# Antibody Fv design against an EthD domain-containing protein

The target is an EthD domain-containing protein from Eubacteriales.

Target sequence: MVIFQIMYPYGEDRRFDIEYYLKSHLVNAKKLLGKACLKVEVTRGFKEFYQDTTPFFAFSARLVFENEETFFKAYTEDVDTFLMEDIPRFTDIAPVWQLEEIVYQETSI

Starting Fv, numbered sequentially along each chain: VH: EVQLVESGGGLVQPGGSLRLSCAASGFWIELFRIHWVRQAPGKGLEWLGEINPFFGITDYADSVKGRFTISADTSKNTAYLQMNSLRAEDTAVYYCARSSLFPLFGQFSYWGQGTLVTVSS VL: DIQMTQSPSSLSASVGDRVTITCRASQDISDGLAWYQQKPGKAPKLLIYSADTLRSGVPSRFSGSGSGTDFTLTISSLQPEDFATYYCQQYYSSPFTFGQGTKVEIK

Folding the sequences together gives this model.
Amino acid sequence: MVIFQIMYPYGEDRRFDIEYYLKSHLVNAKKLLGKACLKVEVTRGFKEFYQDTTPFFAFSARLVFENEETFFKAYTEDVDTFLMEDIPRFTDIAPVWQLEEIVYQETSI
Amino acid sequence: EVQLVESGGGLVQPGGSLRLSCAASGFWIELFRIHWVRQAPGKGLEWLGEINPFFGITDYADSVKGRFTISADTSKNTAYLQMNSLRAEDTAVYYCARSSLFPLFGQFSYWGQGTLVTVSS
Amino acid sequence: DIQMTQSPSSLSASVGDRVTITCRASQDISDGLAWYQQKPGKAPKLLIYSADTLRSGVPSRFSGSGSGTDFTLTISSLQPEDFATYYCQQYYSSPFTFGQGTKVEIK
Repeated sequence: MVIFQIMYPYGEDRRFDIEYYLKSHLVNAKKLLGKACLKVEVTRGFKEFYQDTTPFFAFSARLVFENEETFFKAYTEDVDTFLMEDIPRFTDIAPVWQLEEIVYQETSI
Repeated sequence: EVQLVESGGGLVQPGGSLRLSCAASGFWIELFRIHWVRQAPGKGLEWLGEINPFFGITDYADSVKGRFTISADTSKNTAYLQMNSLRAEDTAVYYCARSSLFPLFGQFSYWGQGTLVTVSS
Repeated sequence: DIQMTQSPSSLSASVGDRVTITCRASQDISDGLAWYQQKPGKAPKLLIYSADTLRSGVPSRFSGSGSGTDFTLTISSLQPEDFATYYCQQYYSSPFTFGQGTKVEIK
């Protein structure tokens, strides 16, 4: 399992339109990615854990794919262009991105 | 719509300096790579360099390294080419072009119209 | 630096002809190659990227092939609007070098 992780760094007075993000940006992104995208999670950061201060990331998204090959086949130039050009519509935060591999997973209790 | 518009070309004497602008619309320049390409009269295309404003990374062709500097002002959504120590062989039409941040999509999908720089006594 | 050598430098052809332009890289560039069309006084236009992928809106008479070091642009049936200069460009490794161009002229 490979995760495409998008993180929006926290900044005071930065704009993030979560309604547009969930109802338009992600809907269109999932439509373009098709069935290759197995799962989507979006989180809001609320607290830096040790210093009880503002979080490192205001919002993060995780998109799950079966493997790296499936991801790169789905992540076409059209997908990349849409994602990059749509960002100003919901935020003034420049995101950071990375690919991750699930190396351990457990469901319990 | 995506557009790139170059400006700042003109006549300059050898040894002089000139700054070109590449004004972008329809996208944020910090989310893409911006390239400068020139074409001498009757000649082919020459890549000069690029800026990745997101990571603050620049790179240059050897022919202009040390004389040309690429920068960006994200608040103006504009990239710049600062040209110093200009020579007659720098006479060309100068284009800016956009590519994805992702190296796999490194082709130049959008180009400006170009601006002419003439280096002559 | 990776040198890109186009062949031929120019060619004359008639409307309806099949035209083939080749591009050779001095080292393996995988599929990191683009083809551009340029008409006099205009900026280049992207036709093909990743060696064989046609840009949206480009007529299907254009096709690309190859990987590694040897690449080909083919125009299956030349049209009047296709008389132009064509450039290949590698974007595999900086500096991103262009071929010298191929001028396609009316016969």

None of these binders has been made or assayed, so all structures and effects on binding are predictions.

## Round 1: heavy-chain G26D

Heavy-chain G26D, in CDR-H1, leaves predicted affinity about where it was. Gly26 only grazes the target's Glu85, and the aspartate finds no lasting partner. The position appears peripheral enough to tolerate a negative charge without profiting from it. The starting design remains the incumbent.

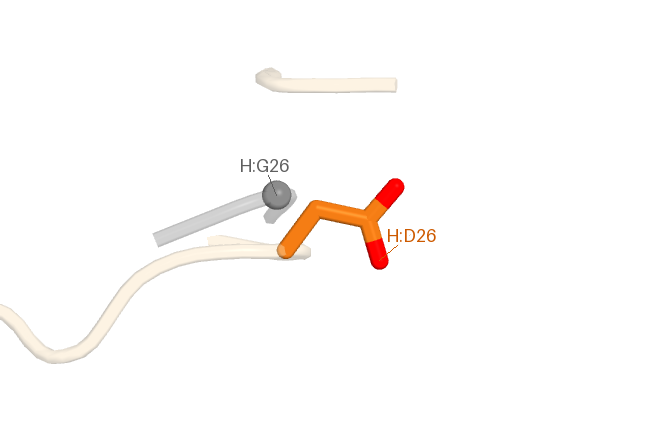
Heavy-chain G26D, with no target residue near enough to draw; close-ups show the old side chain in gray, the new one in orange and target residues in blue. Only one of the repeated predictions is pictured each time, with dashes for its possible hydrogen bonds; only those that persist from model to model count as bonds in the text.

## Round 2: heavy-chain G26V/S109E

The calculation strongly disfavors heavy-chain G26V/S109E. In the incumbent, Gly26 brushes the target's Glu85 and Ser109 of CDR-H3 brushes Glu77, whereas the mutant cannot be placed reliably on the target. A glutamate near Glu77 could be repelled, and a branched valine could strain a backbone that accepts glycine or aspartate. Either may be responsible, and both are dropped.

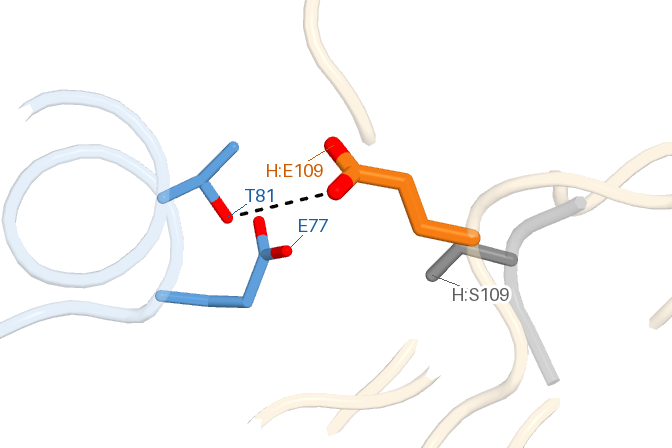
Heavy-chain S109E, shown with target Glu77 and Thr81.

## Round 3: heavy-chain S100W/light-chain Y49R

Predicted affinity is much lower with heavy-chain S100W/light-chain Y49R. Ser100 in CDR-H3 donates a hydrogen bond to the target's Asp80, while Tyr49 of the light-chain framework rests against Glu77. The mutant has no dependable modelled complex. Tryptophan may be too large for the serine's place, and although arginine could in principle pair with Glu77, nothing here shows that it does. Neither is kept.

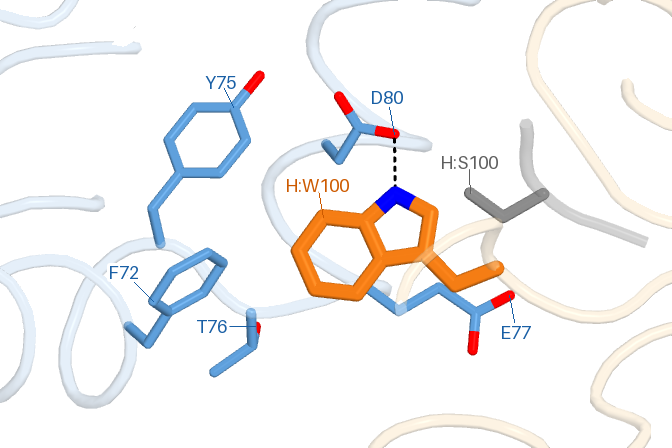
Heavy-chain S100W, shown with target Phe72, Tyr75, Thr76, Glu77 and Asp80.

## Round 4: heavy-chain F54S

Heavy-chain F54S is expected to hurt binding. Phe54 in CDR-H2 lies across the target's Ala94, Pro95, Val96 and Trp97, a nonpolar stretch where a loop runs into a strand. Serine holds on to none of it, and a new contact between heavy-chain Leu104 and target Phe72 does not make up the difference. This patch seems to need the broad surface of a ring, so Phe54 stays.

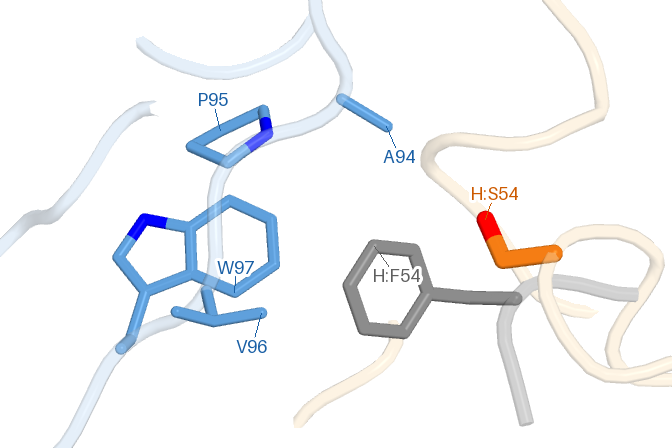
Heavy-chain F54S, shown with target Ala94, Pro95, Val96 and Trp97.

## Round 5: heavy-chain F105H/S109N

Heavy-chain F105H/S109N, both in CDR-H3, lowers predicted affinity. Phe105 spans the target's Tyr75, Thr76, Glu77 and Asp80, but the smaller, more polar histidine retains only Glu77. Position 109 trades a faint touch on Glu77 for one on Thr81.

The rest of the heavy chain shifts too: Val2 gains Glu85, Trp28 gains Ala94 and Ser100 gains Glu77, while Phe54 and Leu101 both lose Trp97. The forfeited aromatic packing may outweigh those gains, though neither mutation is tested alone. The incumbent stands.

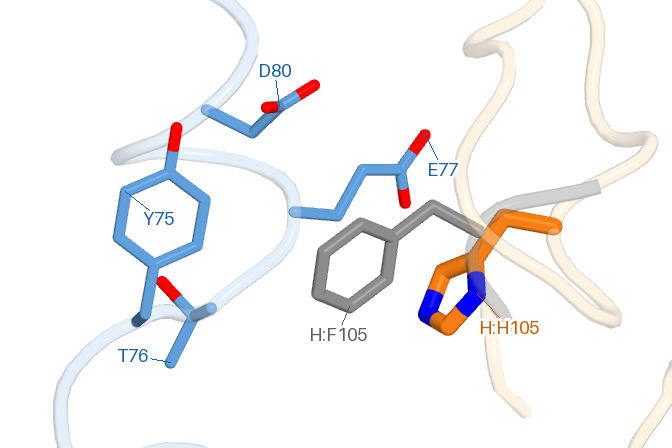
Heavy-chain F105H, shown with target Tyr75, Thr76, Glu77 and Asp80.

## Round 6: heavy-chain F105K/light-chain Y49R

Heavy-chain F105K/light-chain Y49R is disfavored by the calculation. It removes the Phe105 ring from the target's Tyr75 to Asp80 segment and the Tyr49 ring from Glu77, and the binding mode becomes uncertain. Positive charges look attractive beside Glu77 and Asp80, but flexible side chains may be poor substitutes for flat packing surfaces. The pair is discarded without showing which mutation costs more.

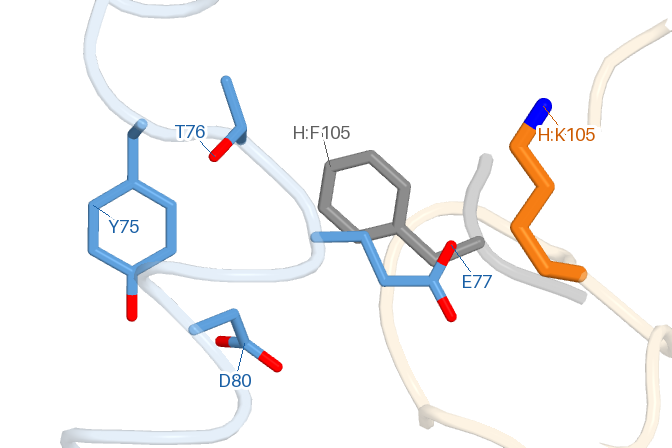
Heavy-chain F105K, shown with target Tyr75, Thr76, Glu77 and Asp80.

## Round 7: heavy-chain F102L/L104R

Predicted affinity is higher with heavy-chain F102L/L104R in CDR-H3. Phe102 contacts the target's Phe72 and Tyr75, and leucine keeps only Tyr75. Position 104, previously without a stable partner, now takes over Phe72: the arginine lies against it and hydrogen-bonds to the backbone of Phe72 and Tyr75. Heavy-chain Phe32 also picks up Glu85.

A smaller residue at 102 may make room for a longer one at 104, but the credit belongs to the pair. The double mutant becomes the incumbent.

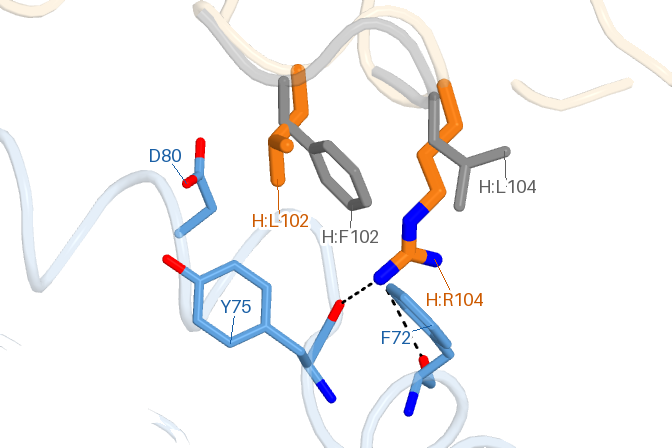
Heavy-chain F102L/L104R, shown with target Phe72, Tyr75 and Asp80.

## Round 8: heavy-chain L31I/R98D

Heavy-chain L31I/R98D is expected to hurt a great deal. In the incumbent, Leu31 of CDR-H1 sits against Met84 and Ile87 on a target helix, and Arg98 of CDR-H3 forms a salt bridge with Glu85. No trustworthy complex emerges for the mutant. Replacing that arginine with an acid is the more obvious suspect, although the altered branching at 31 could contribute. Both mutations are set aside.

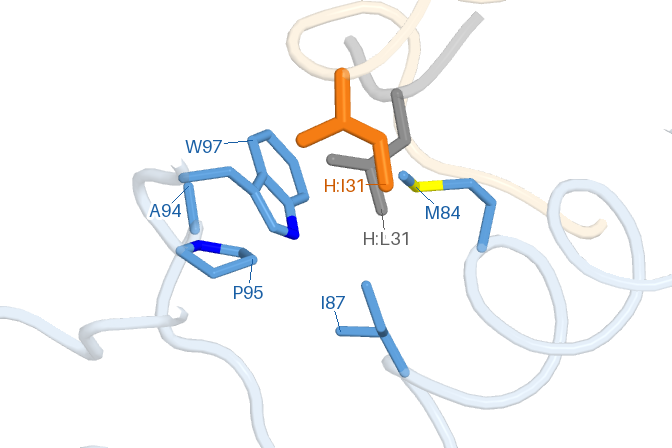
Heavy-chain L31I, shown with target Met84, Ile87, Ala94, Pro95 and Trp97.

## Round 9: heavy-chain W28Y/F105Y

With heavy-chain W28Y/F105Y, predicted affinity is lower. Trp28 in CDR-H1 covers the target's Pro88, Thr91 and Asp92. Tyrosine there contacts Ile87, Pro88 and Asp92 and hydrogen-bonds to the Thr91 backbone. Tyr105, however, keeps only Glu77, as histidine did.

Heavy-chain Ser100 and Leu102 gain contact with Glu77, while Leu102 loses Tyr75 and light-chain Tyr49 loses Glu77. The added hydroxyl at 105 may unseat CDR-H3, but the pairing leaves that unproven. The incumbent is unchanged.

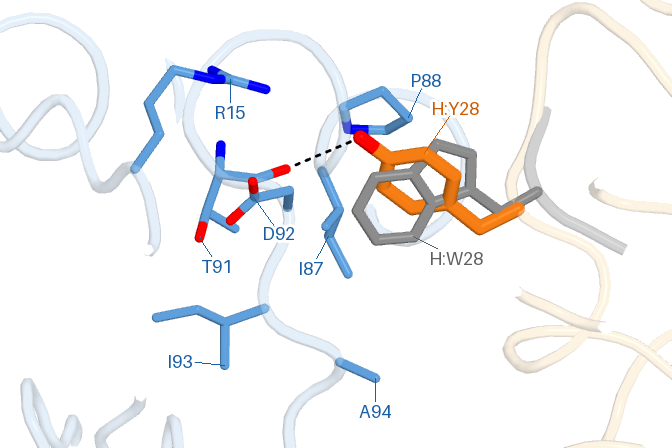
Heavy-chain W28Y, shown with target Arg15, Ile87, Pro88, Thr91, Asp92, Ile93 and Ala94.

## Round 10: heavy-chain L101I

Heavy-chain L101I sharply lowers predicted affinity. Leu101 in CDR-H3 leans on the target's Met84 in the incumbent. Isoleucine makes no sustained contact, and heavy-chain Phe32 lets go of Glu85. The two isomers are similarly hydrophobic, so shape is the likely cause: branching next to the backbone may shorten the reach toward Met84 or distort the loop. Leu101 is retained.

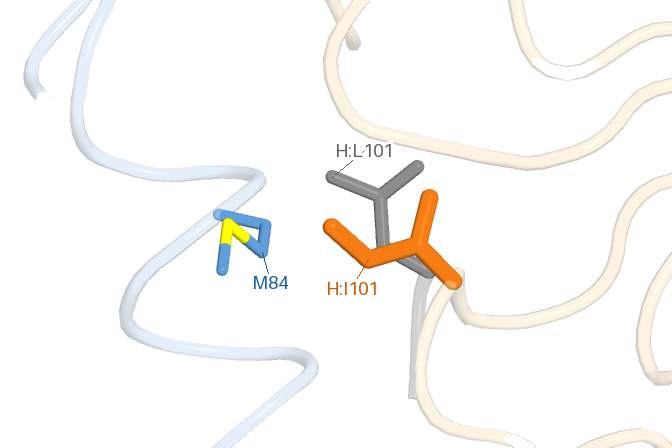
Heavy-chain L101I, shown with target Met84.

## Round 11: heavy-chain F54Y/R104W

The calculation favors heavy-chain F54Y/R104W. Phe54 contacts the target's Pro95 and Trp97, and tyrosine preserves the Trp97 packing while hydrogen-bonding to the Pro95 backbone. It thus keeps the ring that serine lacked and adds a polar anchor. At 104, tryptophan gives up the arginine's backbone hydrogen bonds but stays against Phe72, a natural partner for an aromatic side chain. This round cannot divide the gain between them, and both enter the incumbent.

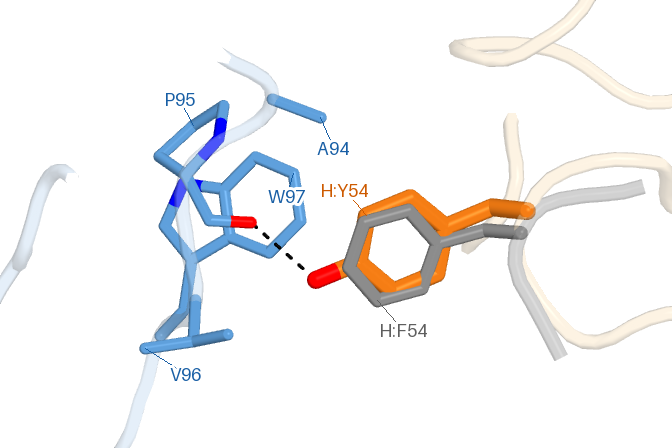
Heavy-chain F54Y, shown with target Ala94, Pro95, Val96 and Trp97.

## Round 12: heavy-chain R98E

Predicted affinity is far lower for heavy-chain R98E. The mutation puts an acid in place of the residue that salt-bridges to the target's Glu85, and the model no longer settles on a convincing complex. Lost attraction and added repulsion probably both count. Charge reversal is damaging here on its own, which supports the suspicion about Asp98 in round 8. Arg98 stays.

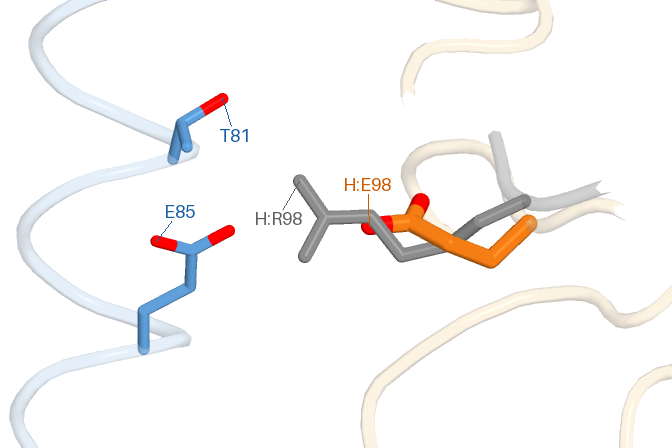
Heavy-chain R98E, shown with target Thr81 and Glu85.

## Round 13: heavy-chain E30L

Heavy-chain E30L, in CDR-H1, is expected to help. Glu30 has no consistent contact with the target, and leucine only skims Ala94, but neighboring heavy-chain Trp28 gains contacts with Ile93 and Ala94. The benefit may therefore be largely indirect. Removing a charge beside this nonpolar stretch, which follows the target's acidic Asp92, could let the two loops settle closer together. Leu30 joins the incumbent.

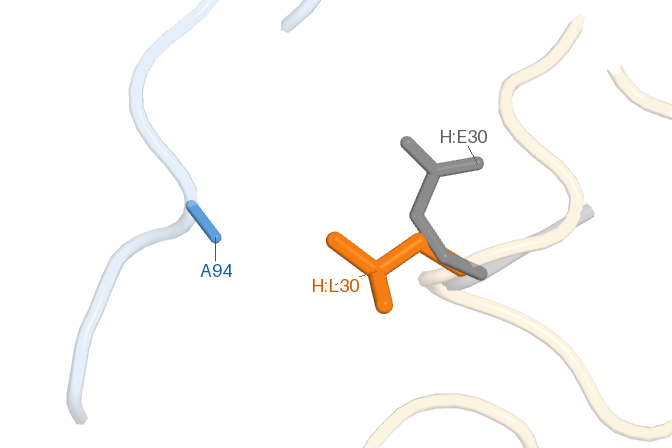
Heavy-chain E30L, shown with target Ala94.

## Round 14: heavy-chain L102R

The calculation disfavors heavy-chain L102R. Leu102 rests against the target's Tyr75. Arginine keeps that contact and also reaches Asp80, but forms no salt bridge with it. The contacts alone do not explain the loss; one possibility is that the charge sheds water without getting enough in return, a cost that neither leucine nor phenylalanine pays. Leu102 remains.

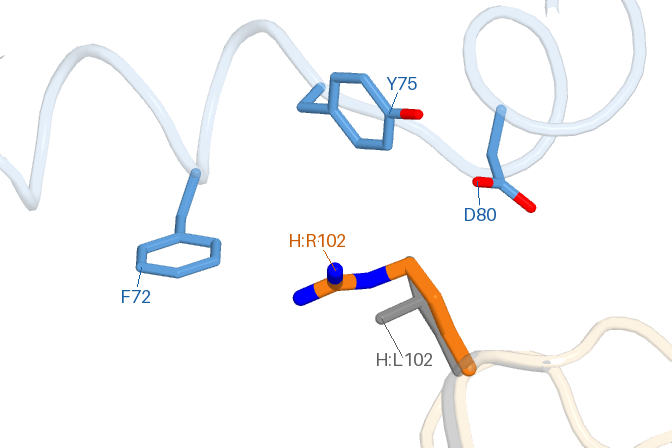
Heavy-chain L102R, shown with target Phe72, Tyr75 and Asp80.

## Round 15: heavy-chain W104R

Heavy-chain W104R makes little difference to predicted affinity. Tryptophan's packing against the target's Phe72 gives way to a hydrogen bond from arginine to the Tyr75 backbone, apparently an even exchange. Since this reverses half of round 11, F54Y is the likelier source of that gain, with the caveat that Leu30 is now present. The incumbent keeps Trp104.

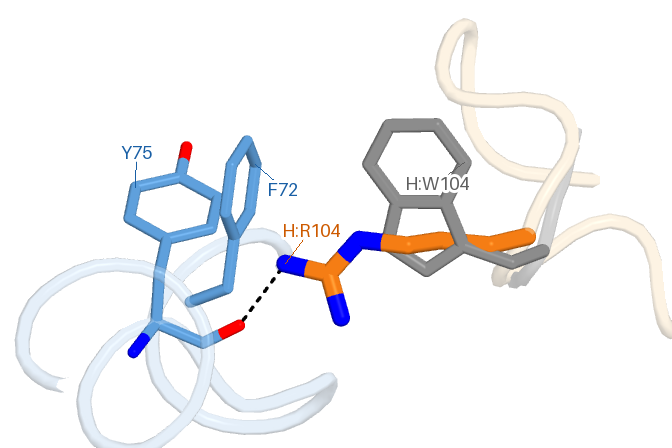
Heavy-chain W104R, shown with target Phe72 and Tyr75.

## Round 16: heavy-chain F32D

A large drop in predicted affinity follows heavy-chain F32D. Phe32 in CDR-H1 lies against the target's Met84 and Glu85, and aspartate engages neither. The mutation probably costs twice, stripping nonpolar cover from the methionine and placing a negative charge near the glutamate. Phe32 is kept.

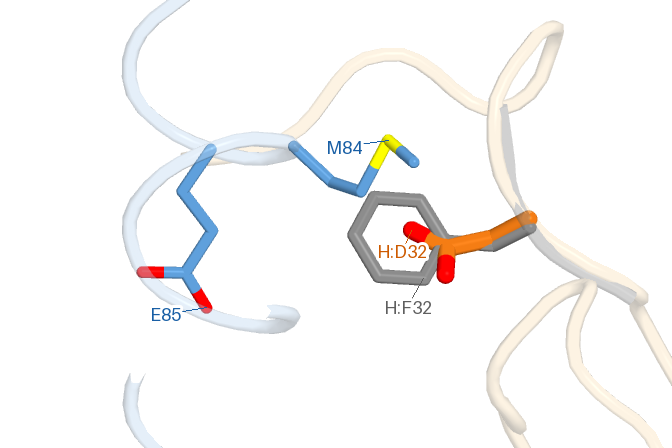
Heavy-chain F32D, shown with target Met84 and Glu85.

## The final design and what the target wants

The best design is the incumbent from round 13, carrying heavy-chain E30L/F54Y/F102L/L104W and an unchanged light chain. Its predicted affinity is much higher than that of the starting Fv, and its interface is modelled with confidence.

Final sequence: VH: EVQLVESGGGLVQPGGSLRLSCAASGFWILLFRIHWVRQAPGKGLEWLGEINPYFGITDYADSVKGRFTISADTSKNTAYLQMNSLRAEDTAVYYCARSSLLPWFGQFSYWGQGTLVTVSS VL: DIQMTQSPSSLSASVGDRVTITCRASQDISDGLAWYQQKPGKAPKLLIYSADTLRSGVPSRFSGSGSGTDFTLTISSLQPEDFATYYCQQYYSSPFTFGQGTKVEIK

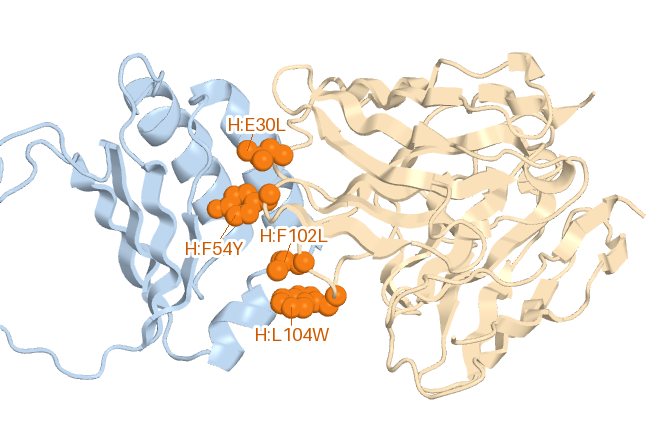
The whole final complex, with the target in pale blue, the binder in pale orange and the side chains that differ from the start as orange spheres.

The predictions favor an interface carried mostly by the heavy chain and anchored on the target's Met84 and Glu85. Heavy-chain Leu31, Phe32 and Leu101 surround the methionine, and Arg98 pairs with the glutamate. The costliest single mutations fall here, pointing to a positive charge at 98, a nonpolar ring at 32 and leucine's particular shape at 101.

Along the target's Ile87 to Trp97 stretch, the calculation prefers nonpolar surface on the heavy chain: Trp28 against the helix end and loop, leucine rather than glutamate at 30, and a ring at 54, probably best as a tyrosine that can bond to the Pro95 backbone.

At the target's Phe72 to Asp80 segment, the favored arrangement has leucine at heavy-chain 102 and either tryptophan or arginine at 104. Heavy-chain Ser100 and Phe105 and light-chain Tyr49 also look worth keeping, although they were changed only in pairs.

The predictions argue against acids near Glu85 at heavy-chain 32 or 98, a small polar residue at 54 and more polar replacements for Phe105. They also give no support to adding positive charge simply because Glu77 and Asp80 are nearby, since that segment appears to reward close packing and well-placed hydrogen bonds.